Point mutations in a nanobody modelled against Acinetobacter D-alanyl-D-alanine dipeptidase

The target was D-alanyl-D-alanine dipeptidase from Acinetobacter, with the sequence: MYYKNIPMQKHINWDDMFKTRICASNEELINTEILKAHHIWTYPAYFYENIQGALSTCYVRLALIEKLVLVSQALPKGICLMILDGWRPVEVQKHLRENFYSEIQKKYNDLSAMEQHEMLDQFVALPSIDPLRPSPHLTGGSVDVTLCDEHGNILDMGTGFDEIHPLSFTNALEDRKDYNVACKNRRILYWAILSAGFSNLPSEWWHFDYGNQLWAYMTQQDSACYGVVSLDN

The starting nanobody, numbered sequentially along its chain, was: QVQLVESGGGLVQPGGRLRLSCAASGFNFFNALMQWYRQSPGTERELVAAILFGNGITDYGDSVKGRFTISRDNAKTTVYLEMNSLKPEDTATYYCSAQSDEGNYWGRGTQVTVSS

All structures were computed rather than measured, and every statement about binding is a prediction drawn from the modelled interface.

The first candidate, F53G, was compared with the starting design as the reference, and the predicted advantage lay with the reference by a wide margin. Binder F53, in CDR2, had rested against M119, Q122 and F123 on a target helix. With glycine there, the nanobody could not be placed on the target with confidence. Removing the ring presumably left this largely nonpolar surface uncovered.

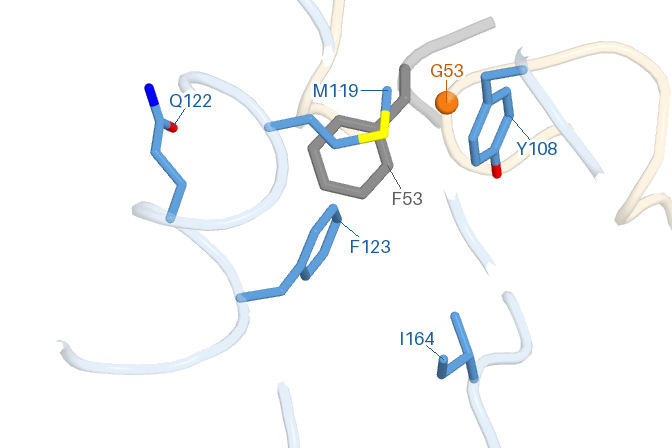
F53G near target Y108, M119, Q122, F123 and I164, with the old side chain in gray, the new one in orange and target residues in blue. Only one of the repeated predictions is pictured each time, with dashes for its possible hydrogen bonds; only those that persist from model to model count as bonds in the text.

With I57L, the predicted hold on the target was essentially unchanged, and the reference was retained. Binder I57, also in CDR2, had touched target Y108, I164 and P166. Leucine kept Y108 and I164 but not P166, and a hydrogen bond from binder N28 to target E118 disappeared. The two side chains share their size and hydrophobicity, which may explain the small effect.

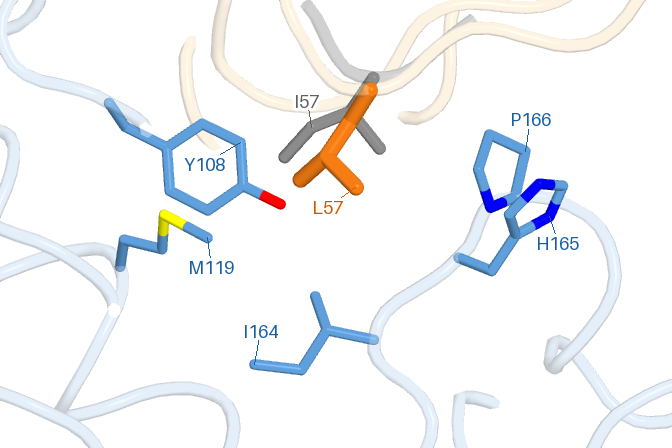
I57L beside target Y108, M119, I164, H165 and P166.

N104I was predicted to bind more strongly than the reference and replaced it. In CDR3, the asparagine had lain against target loop residues M8 and K10, whereas isoleucine lay against M8 and Q9. A nonpolar side chain was plausibly a better partner for methionine than an amide that made no hydrogen bond to the target.

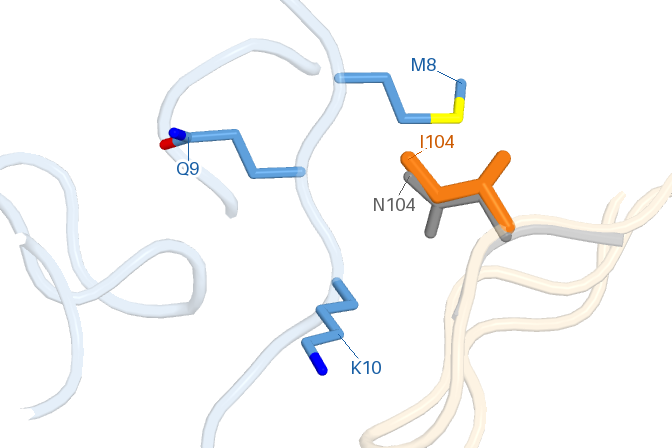
N104I beside target M8, Q9 and K10.

The I57L variant, now built on N104I, was predicted to bind better and became the reference. In this background isoleucine had contacted target Y108, M119, I164 and P166, and leucine kept all but M119. Nearby, binder L52 gained target F123 and P166, while binder A50 and D59 lost P166. The benefit may have come from this repacking of CDR2. Given the earlier tie, it appeared to depend on the background, although the contacts did not show why.

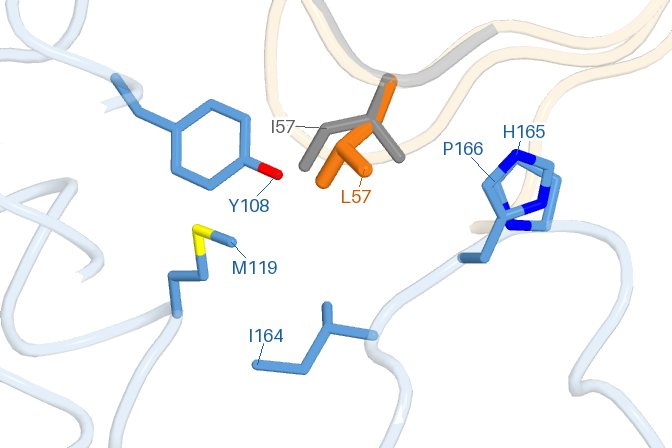
I57L in the N104I background, beside target Y108, M119, I164, H165 and P166.

For N28I, the predicted advantage went to the reference. Binder N28, in CDR1, had only grazed target E118, and isoleucine made no lasting contact. Elsewhere, binder L52 lost target P166, and binder Q99 lost its hydrogen bond to target N171. A polar residue may have suited this spot near a carboxylate better, but the local contacts did little to explain those distant losses.

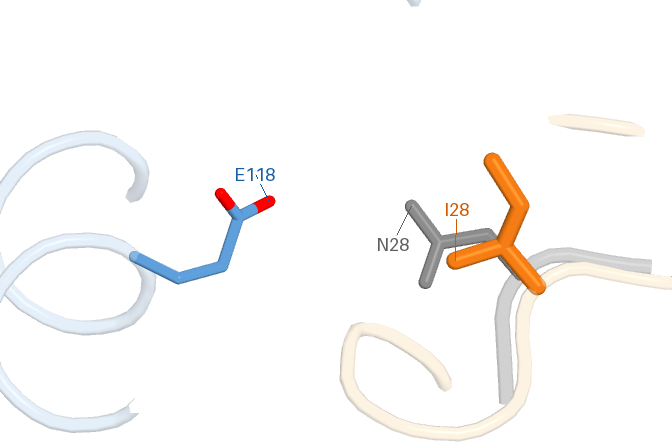
N28I near target E118.

With L52F, the modelled hold on the target loosened, and the mutation was dropped. Binder L52, in CDR2, had fitted against target F123, P166 and F169. Phenylalanine kept the aromatic partners but lost P166, which binder D59 picked up. The larger, flat ring probably fitted this hydrophobic patch less well than leucine.

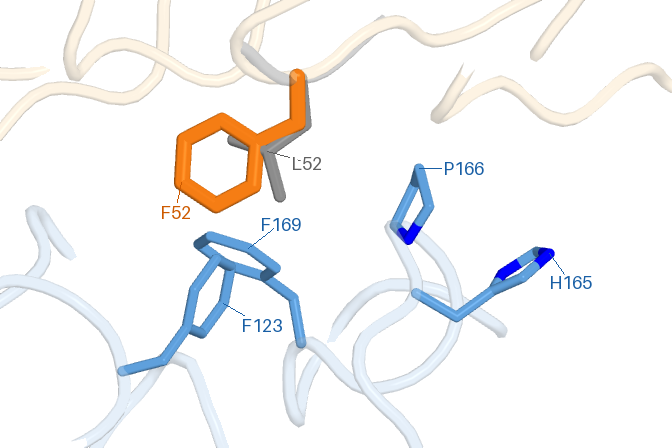
L52F among target F123, H165, P166 and F169.

S100L was predicted to be much weaker than the reference. Binder S100, in CDR3, had formed a backbone-to-backbone hydrogen bond with target H11, whereas leucine had no stable contact. Binder N31 also lost its backbone hydrogen bond to H11 and its packing against target E118, and binder L52 lost target F123. New contacts from binder A50, F53 and D101 to target P166, I164 and W14, respectively, did not compensate. Since leucine has the same backbone groups as serine, its bulk probably displaced the loop.

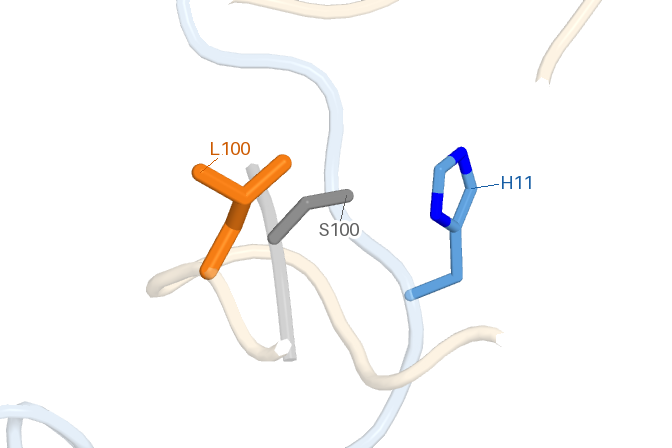
S100L beside target H11.

The F30A variant was predicted to bind far worse than the reference. Binder F30, in CDR1, had covered target L111 and the helical residues E115, E118 and M119, and the alanine variant had no reliable placement. A methyl group was presumably too small to cover leucine, methionine and the aliphatic parts of the glutamates.

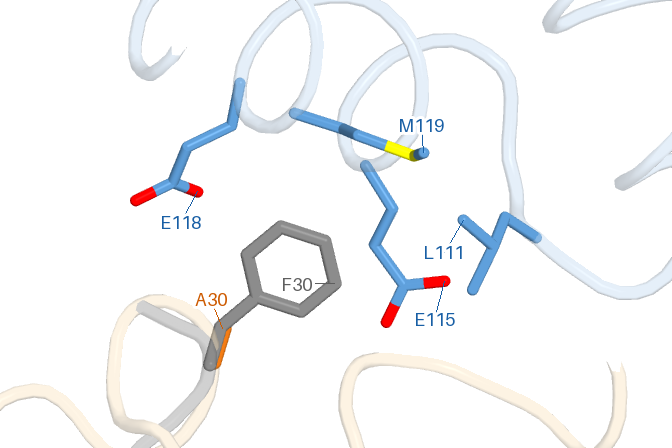
F30A laid onto the reference pose, with target L111, E115, E118 and M119.

For D59N, the prediction heavily favored the reference. Binder D59, in CDR2, had packed against target H165 and L167 and formed a salt bridge with R176. Asparagine preserved the packing but offered R176 only a neutral hydrogen bond, and the return of the bond between binder N28 and target E118 did not offset this. Because the two side chains are nearly alike in shape, the negative charge was probably what mattered.

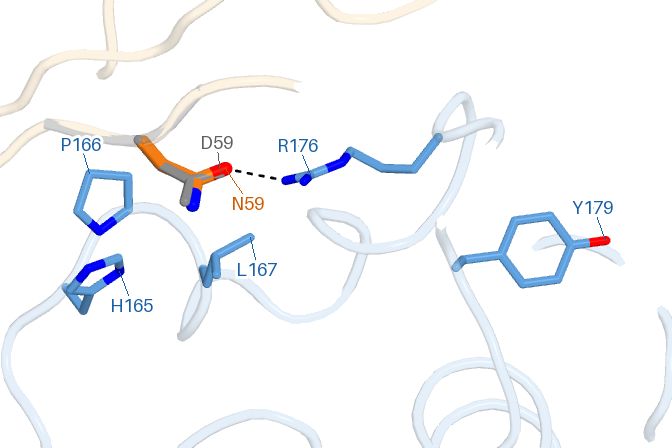
D59N among target H165, P166, L167, R176 and Y179.

With F30Y, the predicted hold loosened sharply, and the reference stood. The packing of phenylalanine against target L111, E115, E118 and M119 gave way to a complex that could not be modelled confidently. Tyrosine adds only a hydroxyl, which may have been crowded or buried without a partner. Together with F30A, this suggested a site sensitive to both size and polarity.

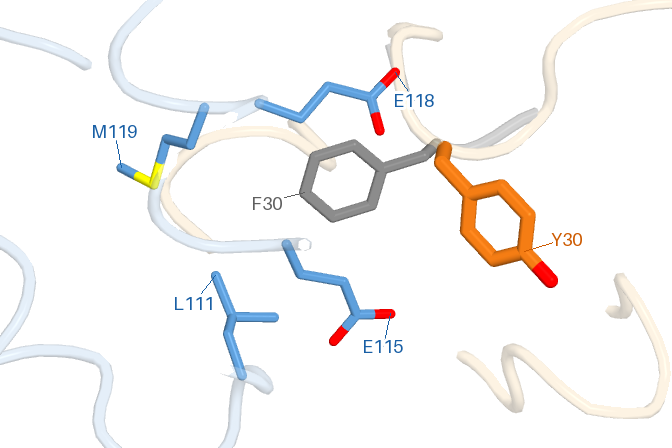
F30Y laid onto the reference pose, with target L111, E115, E118 and M119.

L52D was predicted to be far weaker than the reference. Leucine had been seated against target F123, P166 and F169, and no dependable binding arrangement emerged with aspartate. Burying a carboxylate among these nonpolar rings would likely be costly. With L52F, the result pointed to a need for both hydrophobicity and a leucine-like shape.

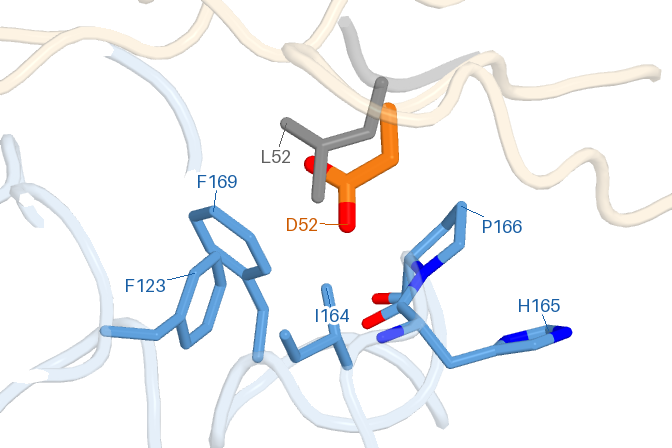
L52D laid onto the reference pose, with target F123, I164, H165, P166 and F169.

The F53G variant, this time carrying I57L/N104I, was again predicted to bind much worse. Without the ring against target M119, Q122 and F123, the position of the nanobody was once more uncertain. The two retained mutations evidently could not substitute for that packing.

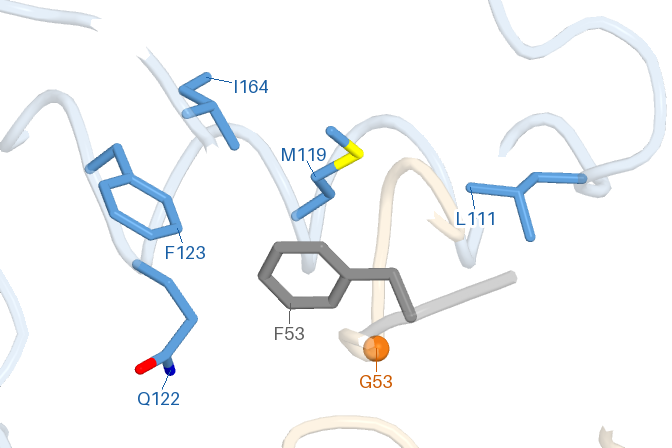
F53G laid onto the reference pose, with target L111, M119, Q122, F123 and I164.

For F53W, the reference held a large predicted advantage. Tryptophan kept target M119 and Q122 but exchanged F123 for I164, and neighboring binder L52 lost both F123 and P166. Aromatic character alone thus seemed insufficient, and the larger indole probably disturbed the joint packing of binder positions 52 and 53.

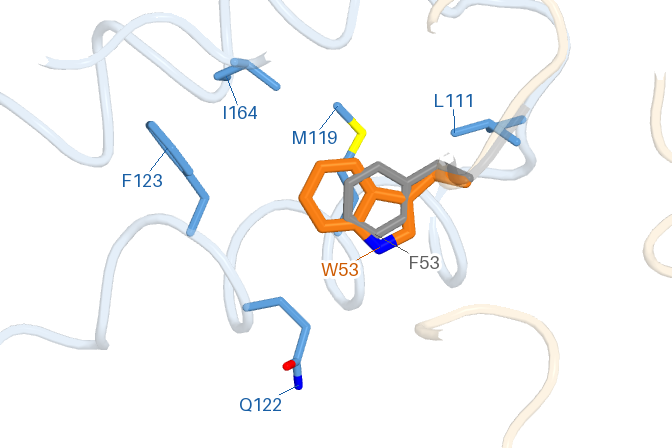
F53W among target L111, M119, Q122, F123 and I164.

With F53E, the computed hold was greatly loosened, and the reference was kept. Glutamate replaced the ring that had met target M119, Q122 and F123, and no credible complex was obtained. A charge was likely ill suited to this nonpolar surface, particularly on a helix bearing the acidic E115 and E118.

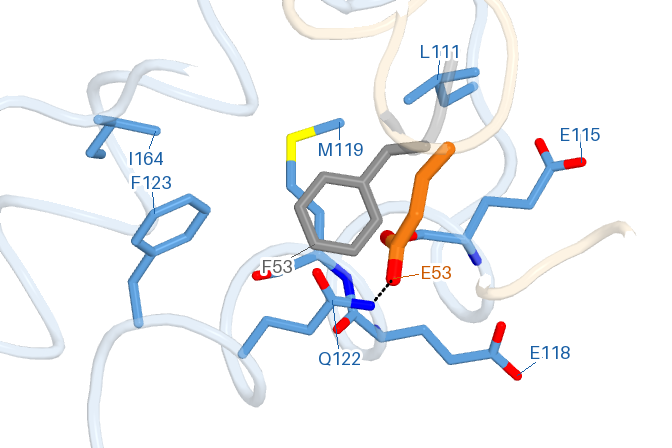
F53E laid onto the reference pose, with target L111, E115, E118, M119, Q122, F123 and I164.

L57K was predicted to be much weaker than the reference. Leucine had nestled against target Y108, I164 and P166, whereas the lysine variant could not be positioned with confidence. This site had accepted both isoleucine and leucine, so it probably required a branched hydrophobe and disfavored a long, charged side chain.

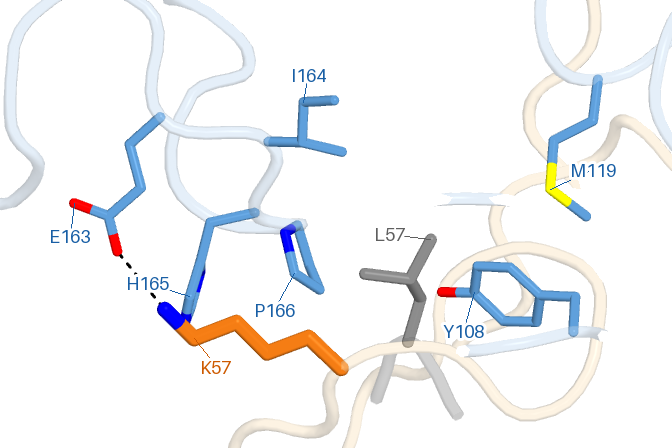
L57K laid onto the reference pose, with target Y108, M119, E163, I164, H165 and P166.

The best design overall was I57L/N104I, which was predicted to bind far better than the starting nanobody, with moderate confidence in its modelled interface. Its sequence was: QVQLVESGGGLVQPGGRLRLSCAASGFNFFNALMQWYRQSPGTERELVAAILFGNGLTDYGDSVKGRFTISRDNAKTTVYLEMNSLKPEDTATYYCSAQSDEGIYWGRGTQVTVSS

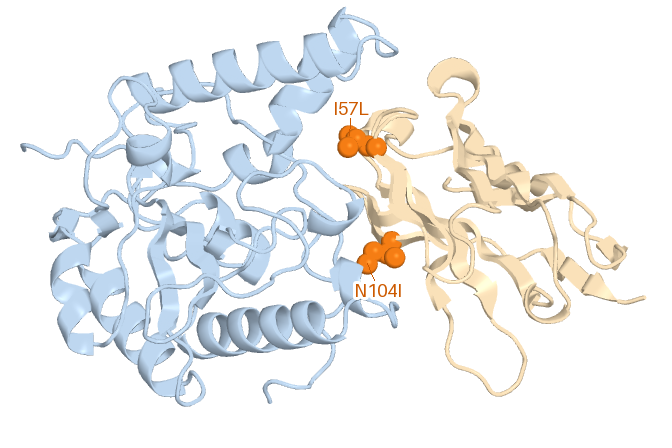
The final complex, with the target in pale blue, the binder in pale orange and the side chains that differ from the start as orange spheres.

Taken together, the predictions favored closely fitted hydrophobic side chains at the core of the interface. These were phenylalanine at binder position 30 against target L111, E115, E118 and M119, leucine at 52 against F123, P166 and F169, phenylalanine at 53 against M119, Q122 and F123, and leucine at 57 against Y108, I164 and P166. Around this core, they favored aspartate at 59 opposite target R176, a small serine at 100 for backbone pairing with H11, isoleucine at 104 against M8 and Q9, and asparagine over isoleucine at 28. They disfavored shrinking or modifying the rings at 30 and 53, enlarging 52 or 100, placing charge at 52, 53 or 57, and neutralizing 59.